Target, a STAS/SEC14 domain-containing protein from Cytophagales: MNLQAQTLLREAEQLDNRTLDDFIDQVVSLRVRRSYPQQEEALLLKRINKGLPTVQVQRLRALKQKLRQDGLTPAEHDELVRLIEKTENLTVRRLKYLTTLARLRHTTVRDLMQQLGLGTSHERLRANENKQ

Starting binder, a nanobody (VHH): EVQLVESGGGLVQPGRSLTLSCAASGFSVSDYGMGWYRQAPGKQRELVAAIDDSRTNYADSVKGRFTISRDNAKNSIYLQMNSLRPEDTALYYCARIFYFGDIPLNVWGQGTQVTVSS

Predicted starting complex, target first:
């Protein structure tokens, strides 16, 4: 490892775990950009869309429903807390990647979400089929 | 413009098979979770099958009879429906599945009717 890389590693050792994880993600993106510049947006789209499996989100929603109606067992309460935390962490990461992609497309996050089919006008078209 | 177009529905006798197709445009099916939902008259829309990367998920009522698949080259997903029953009668929707937190931001097709009747 050359001196420049040793210096970067030493500085990285000072980062807290959350900042270090973010730094690793950005270094991986830089490496991909060097080798496959046309694929930077594809990588960002994968990161934006990577999330909890559909089954786990359905479980989260079912637990919230049960809490409102009957209450939860202690084990179910622990499961709900874990799923909420995972969902919140994912949302923060998705927003970061959406912001990055919006910058690459020279647009806003709101306009980007509309381009991806996540906008308010698309949701109004589907309002009569919304889940309760 | 993001669009999903279903096809392949129809009237069939119990025990027969159908294949539903969903052609996507405006995005790549490899970048999103995709699925099939159905809505019978007077009932809520329910998930039938979903595919995400290389994972699949099925409703208990269709396991072993239905198979979801994805063709990235044709930007399409399919639902192979075998051993059809009258309770499978419903309007079947293709969906691009996306959750922001636990809020669904799905994109829906127009639906294709499947009727299973003797």
């Amino acid at each position: 490892m050359n001196l420049q890389a040793q210096t970067l590693l030493r500085e990285a050792e000072q980062l807290d775990n959350r900042t270090l994880d973010d730094f690793i993600d950005q270094v991986v993106s830089l490496r991909v950009r060097r080798s496959y510049p046309q694929q930077e947006e594809a990588l960002l789209l994968k990161r934006i869309n990577k999330g909890l499996p559909t089954v786990q989100v359905q479980r989260l929603r079912a637990l919230k429903q049960k809490l409102r109606q009957d209450g939860l067992t202690p084990a179910e309460h622990d499961e709900l807390v874990r799923l909420i935390e995972k969902t919140e962490n994912l949302t923060v990461r998705r927003l970061k990647y959406l912001t990055t992609l919006a910058r690459l497309r020279h647009t806003t996050v709101r306009d980007l979400m509309q381009q991806l089919g996540l906008g308010t006008s698309h949701e109004r078209l589907r309002a009569n089929e919304n889940k309760q | 413009e993001v669009q999903l177009v279903e096809s392949g529905g129809g009237l069939v006798q119990p025990g027969r098979s159908l294949t539903l197709s969903c052609a996507a445009s405006g995005f790549s099916v490899s970048d999103y979770g995709m699925g099939w939902y159905r809505q019978a008259p007077g009932k809520q829309r329910e998930l039938v099958a979903a595919i995400d990367d290389s994972r699949t998920n099925y409703a208990d009522s269709v396991k072993g009879r239905f198979t979801i698949s994805r063709d990235n080259a044709k930007n399409s997903i399919y639902l192979q429906m075998n051993s059809l029953r009258p309770e499978d009668t419903a309007l079947y929707y293709c969906a691009r599945i996306f959750y922001f937190g636990d809020i669904p931001l799905n994109v829906w097709g127009q639906g294709t009717q499947v009727t299973v009747s003797s």

The site on the target is mostly helical. One side runs from Leu45 to Lys64, with a short loop at Lys50 to Pro53 between helical stretches. The rest comes from Thr87, Thr91, Arg94 and Leu95, also helical, and from Met113 and Leu116, where a helix gives way to a loop at Gly117 and Leu118. Numbering is sequential along each chain, so the nanobody positions do not follow an antibody scheme.

All the structures and binding outcomes here are computational estimates, and none has been measured. Each variant is compared with the parent sequence, meaning the best design up to that point.

The first variant is F98V, in the binder's CDR3. The starting design cannot be placed reliably on the target, so there is no telling what Phe98 touches. The variant is predicted to bind worse, and its placement is uncertain too. Valine is smaller than phenylalanine and branches close to the backbone, so lost reach is a possible cause, though there are no contacts to check that against.

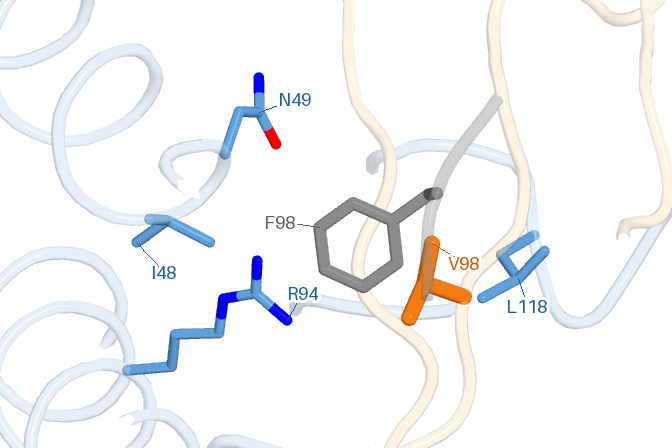
F98V is shown with the old side chain in gray, the new one in orange, and target residues Ile48, Asn49, Arg94 and Leu118 in blue. The close-ups each come from a single predicted structure, whose polar contacts are dashed; some don't hold up in repeat predictions, and the text doesn't count them.

R96Y exchanges a long, positively charged CDR3 side chain for an aromatic one with a hydroxyl. The partners of Arg96 are likewise unknown in the starting design. This variant is predicted to bind worse than the parent sequence. It has no dependable binding geometry, which leaves the result without a structural explanation.

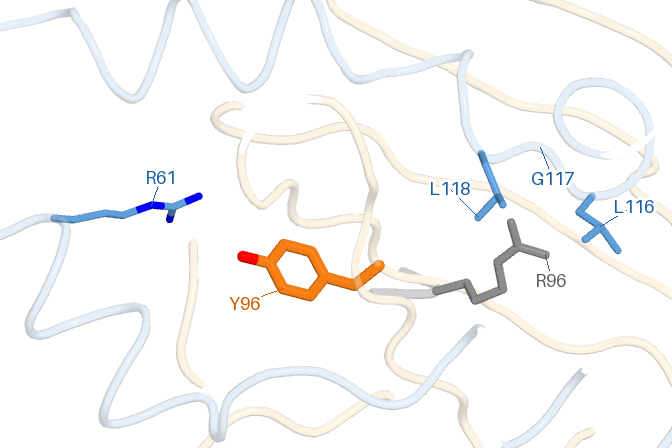
R96Y is shown with target Arg61, Leu116, Gly117 and Leu118.

R96F puts a plain aromatic ring at the same position, again with no known arginine contacts to compare. It too is predicted to bind worse, and its position on the target is unresolved. Since the ring does poorly with or without a hydroxyl, the position may need arginine's charge, flexibility or hydrogen-bond donors. Arg96 stays.

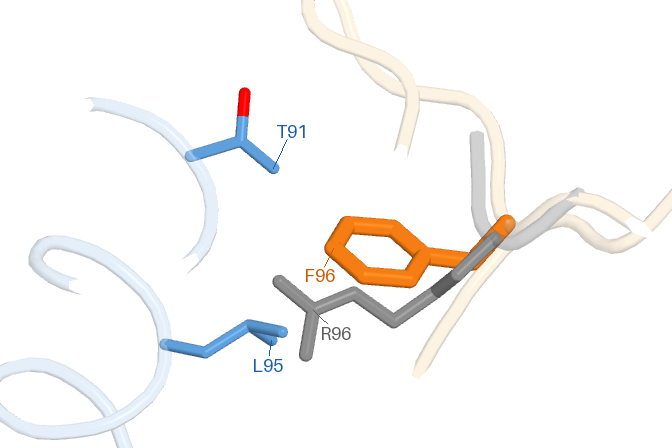
R96F is shown with target Thr91 and Leu95, with the old binder laid onto the new pose.

F98W returns to Phe98, whose contacts are undefined, and enlarges its ring to an indole. The variant is predicted to bind better and becomes the parent sequence. There is now a credible model of the complex, in which binder Trp98 lies against target Arg94 and Leu118 and forms a hydrogen bond with target Asn49. Tryptophan offers a broad face for leucine and the long arginine side chain to rest on, along with a ring NH that can donate a hydrogen bond. That combination probably explains the order at this position, with tryptophan ahead of phenylalanine and valine behind.

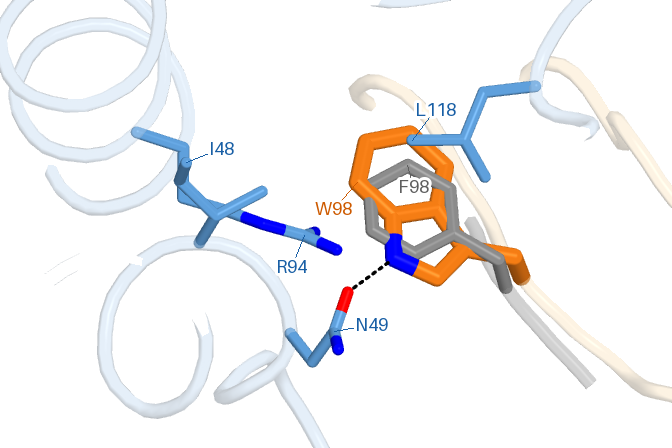
F98W is shown among target Ile48, Asn49, Arg94 and Leu118.

With Trp98 carried forward, P104L changes a CDR3 proline that rests against target Arg61. The resulting nanobody is predicted to bind worse, and it no longer settles into a clear orientation. Leucine could supply a nonpolar contact, but it cannot restrain the backbone as the proline ring does, so the cost may lie in the shape of the loop.

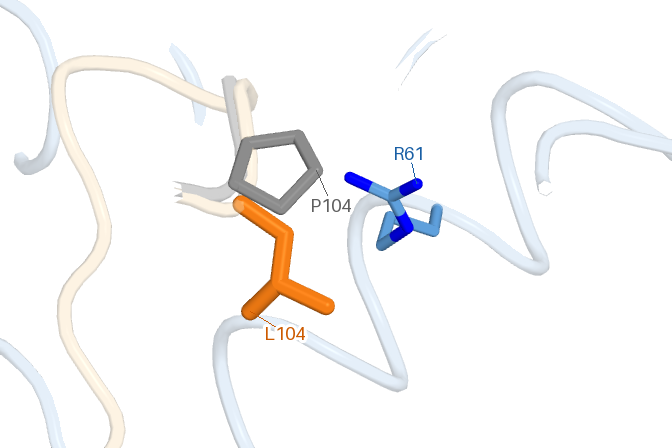
P104L is shown beside target Arg61.

Next is R96M. In the current parent sequence, binder Arg96 hydrogen-bonds to the backbone of target Leu116 and Gly117. With methionine there, the design is predicted to bind far worse and cannot be positioned with confidence. Methionine keeps much of the length and flexibility, but has no charge and nothing to donate to the backbone carbonyls that tend to be exposed at the end of a helix. Together with the tyrosine and phenylalanine results, this points to the guanidinium group as the useful part of Arg96.

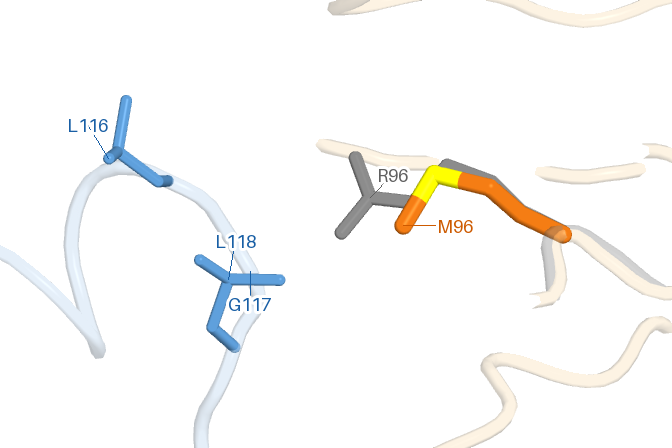
R96M is shown with target Leu116, Gly117 and Leu118, with the variant laid onto the parent's pose.

D52E, in CDR2, lengthens an acidic side chain by one methylene. Binder Asp52 has no consistent contact with the target. The variant is predicted to bind better, so Glu52 joins Trp98 in the parent sequence. The glutamate sits against target Pro53 and Thr54 and hydrogen-bonds to both the backbone and the side chain of Thr54. The extra length seems to bring the carboxylate within reach of the start of a helix, where free backbone NH groups suit a negative charge. Elsewhere, binder Asp102 gains contact with target Arg61, while the backbone of binder Gly101 loses a hydrogen bond to target Thr91.

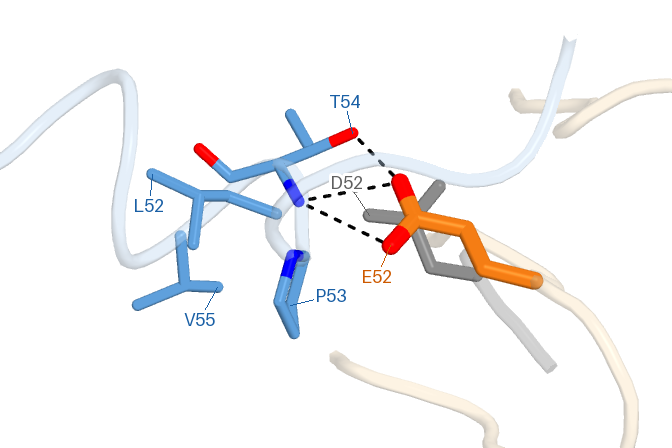
D52E is shown with target Leu52, Pro53, Thr54 and Val55.

W98D puts a small acid in place of the indole, which at this stage touches target Asn49, Arg94 and Leu118 and keeps its hydrogen bond to Asn49. This variant is predicted to bind far worse, with no trustworthy arrangement of the complex. An aspartate might in principle pair with Arg94, but it is short, costly to bury and a poor partner for leucine. The result fits the earlier suggestion that position 98 needs a large ring surface.

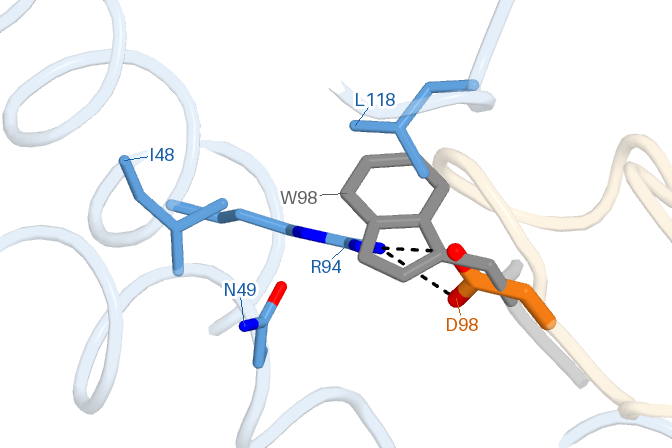
W98D is shown with target Ile48, Asn49, Arg94 and Leu118.

P104W replaces the binder proline lying against target Arg61 with the largest aromatic side chain. The design is predicted to bind far worse, and how it meets the target becomes unclear. Although tryptophan often stacks well on arginine, both replacements for Pro104 add bulk and free the backbone, and both lose ground. Crowding or a change in loop shape could account for the two results.

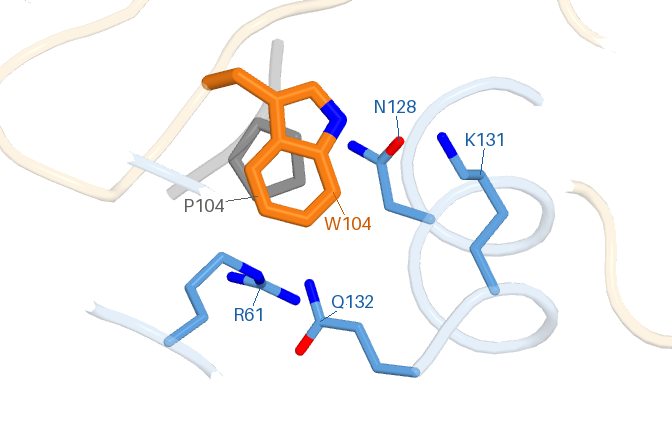
P104W is overlaid on the parent's pose, with target Arg61, Asn128, Lys131 and Gln132 drawn.

E52I makes binder position 52 hydrophobic and branched, where the glutamate touches target Pro53 and hydrogen-bonds to Thr54. It is predicted to bind far worse than the parent sequence, and no reliable contacts can be read from it. An isoleucine side chain cannot accept hydrogen bonds. Taken with the aspartate comparison, this suggests that the position needs both a polar tip and enough length to deliver it.

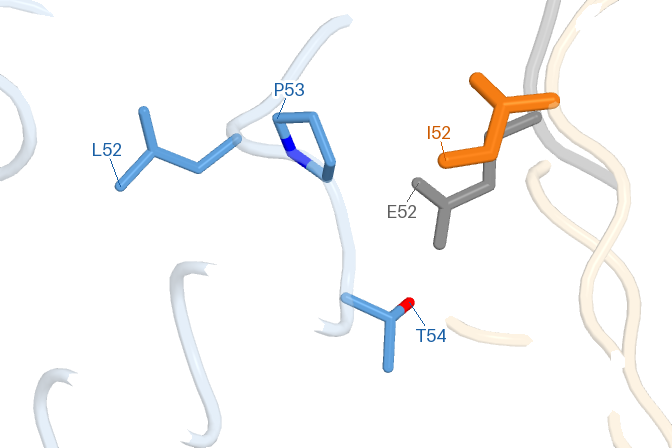
E52I is overlaid on the parent's pose next to target Leu52, Pro53 and Thr54.

Back in CDR3, I97Y alters a residue in contact with target Thr54. The variant is predicted to bind worse. Tyr97 still meets Thr54, and binder Tyr37 gains a hydrogen bond to target Gln58. However, binder Leu47 loses its contact with Gln58, and binder Trp98 no longer sits snugly against target Asn49. The larger ring probably disturbs the surrounding fit by more than the new hydrogen bond repays, so it is worth looking beyond the edited residue when judging a change. Ile97 is kept.

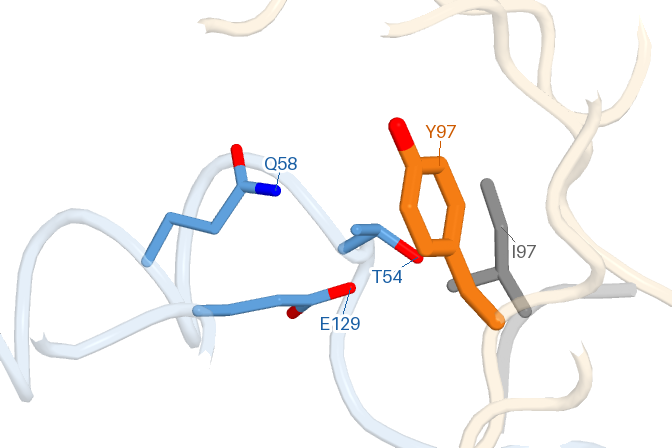
I97Y is shown with target Thr54, Gln58 and Glu129.

G101T adds a branched side chain to a CDR3 glycine that only grazes target Val57, Thr87 and Thr91. With this edit the nanobody is predicted to bind far worse and loses its defined placement. Light contact does not necessarily mean there is room to fill. Glycine may let the loop pass close to the target helices, or adopt backbone angles that threonine disfavors, and this variant cannot distinguish the two.

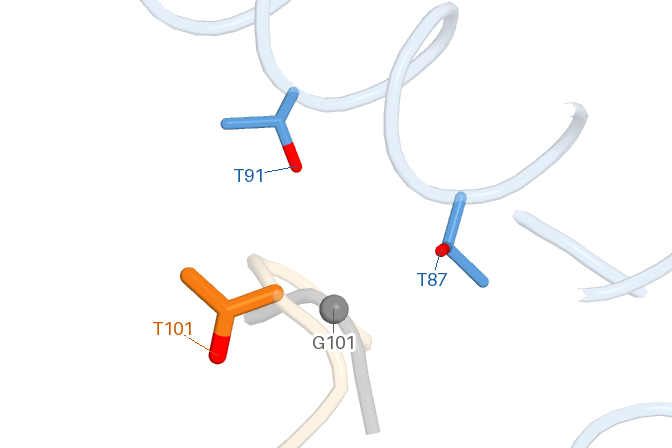
G101T is shown near target Thr87 and Thr91.

V107T swaps a methyl group for a hydroxyl on a CDR3 valine that brushes target Gly117 and Arg124. It is predicted to bind about as well as the parent sequence, which keeps its valine. The binder shifts on the target, with Thr107 hydrogen-bonding to the backbone of target Gly117 and binder Leu105 reaching target Gly119. These gains bring no clear benefit, perhaps because a hydrogen bond at the edge of an interface mostly replaces one with water.

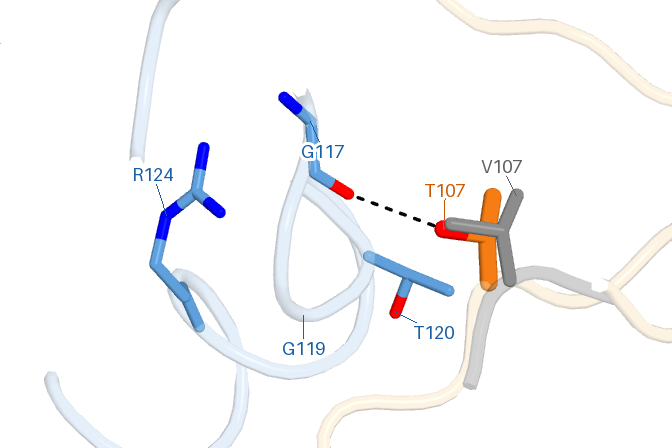
V107T is shown with target Gly117, Gly119, Thr120 and Arg124.

In CDR1, Y32K replaces a tyrosine that leans on target Asn49 with a flexible, positively charged residue. This variant is predicted to bind far worse and yields no convincing complex. Binder Tyr32 and Trp98 both contact Asn49 in the parent sequence, so removing one ring may open up that part of the interface. A positive charge could also be unwelcome near target Lys50.

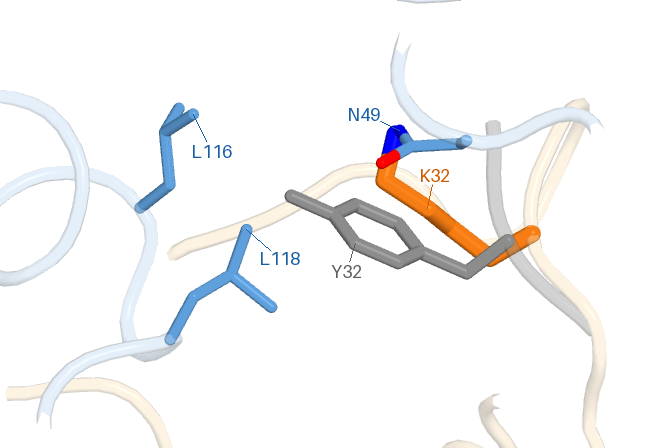
Y32K is overlaid on the parent's pose, with target Asn49, Leu116 and Leu118 drawn.

G33H adds an imidazole ring at the neighboring CDR1 position, where glycine makes no lasting contact with the target. The variant is predicted to bind far better and becomes the parent sequence. Binder His33 lies against Lys50 and Gly51 in the target's short loop, and binder Trp98 now also reaches target Ile48. The histidine likely fills unused space with a flat, moderately polar side chain suited to exposed loop backbone, and it may help seat Trp98. The contrast with G101T suggests that each glycine has to be judged by its surroundings.

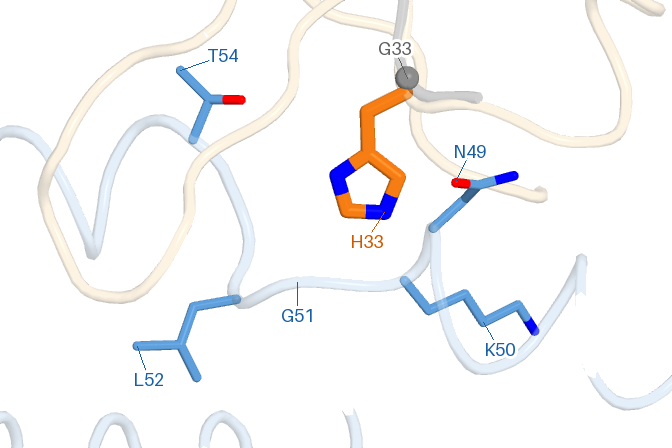
G33H is shown with target Asn49, Lys50, Gly51, Leu52 and Thr54.

Y99V shrinks a CDR3 residue whose side chain contacts target Val57 and whose backbone hydrogen-bonds to target Arg94. Compared with the His33 parent sequence, it is predicted to bind far worse. Val99 keeps the backbone hydrogen bond, but the Val57 contact disappears, and binder Asp102 stops resting against target Arg61. The tyrosine ring therefore seems to matter both for covering Val57 and for holding the nearby part of CDR3 in place.

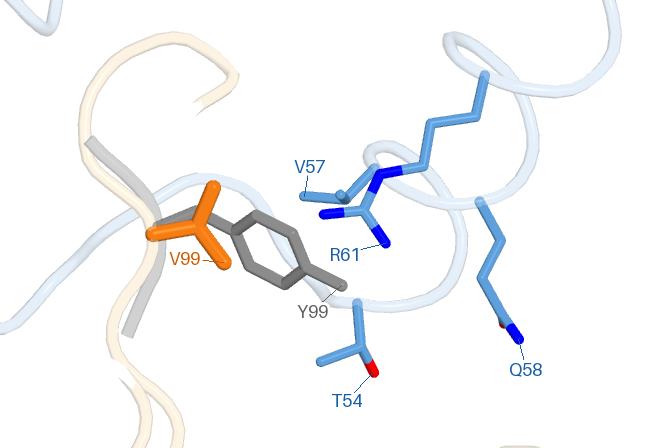
Y99V is shown with target Thr54, Val57, Gln58 and Arg61.

The best design overall carries G33H, D52E and F98W: EVQLVESGGGLVQPGRSLTLSCAASGFSVSDYHMGWYRQAPGKQRELVAAIEDSRTNYADSVKGRFTISRDNAKNSIYLQMNSLRPEDTALYYCARIWYFGDIPLNVWGQGTQVTVSS

It is predicted to bind far better than the starting nanobody, with moderate confidence in the modelled interface.

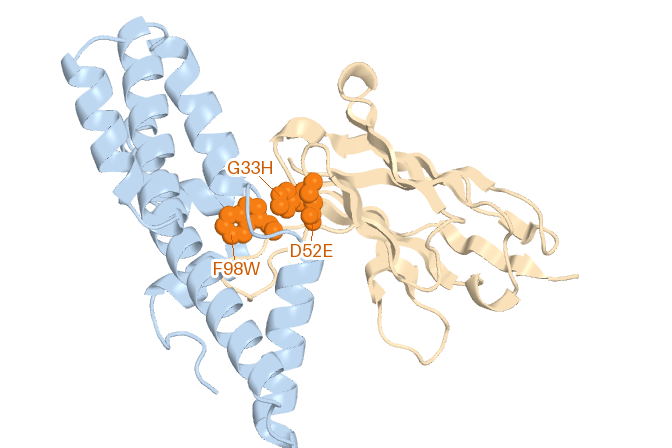
The whole final complex is shown with the target in pale blue, the binder in pale orange, and the side chains that differ from the start as orange spheres.

For this target, the predictions favor aromatic side chains around the stretch from Ile48 to Gly51. On the binder, that means tryptophan at 98, spanning target Ile48, Asn49, Arg94 and Leu118, with Tyr32 against Asn49 and His33 against the short loop. They also favor long polar side chains that reach target backbone at helix ends, namely binder Glu52 for Thr54 and binder Arg96 for Leu116. Along the helices, binder Ile97 is preferred to a bulkier ring at target Thr54, while binder Tyr99 is preferred to a small branched residue at target Val57.

Other contacts in the final model are untested by any edit. Binder Asp53 and Asp102 form salt bridges with target Lys50 and Lys64, respectively, and Asp102 also meets Leu60 and Arg61. Binder Phe100 covers target Thr91, binder Asn57 touches target Val55, and the backbone of binder Asp31 hydrogen-bonds to target Asn49. The nanobody framework contributes Leu47, against target Thr54 and Gln58.

The predictions argue against giving up the binder's rings at 32, 98 and 99, trading its charged groups at 52 and 96 for hydrophobic ones, or putting larger residues in place of Gly101 and Pro104, which probably shape CDR3. They favor extra size where it reaches a nearby, chemically matching part of the target and leaves the surrounding fit largely intact.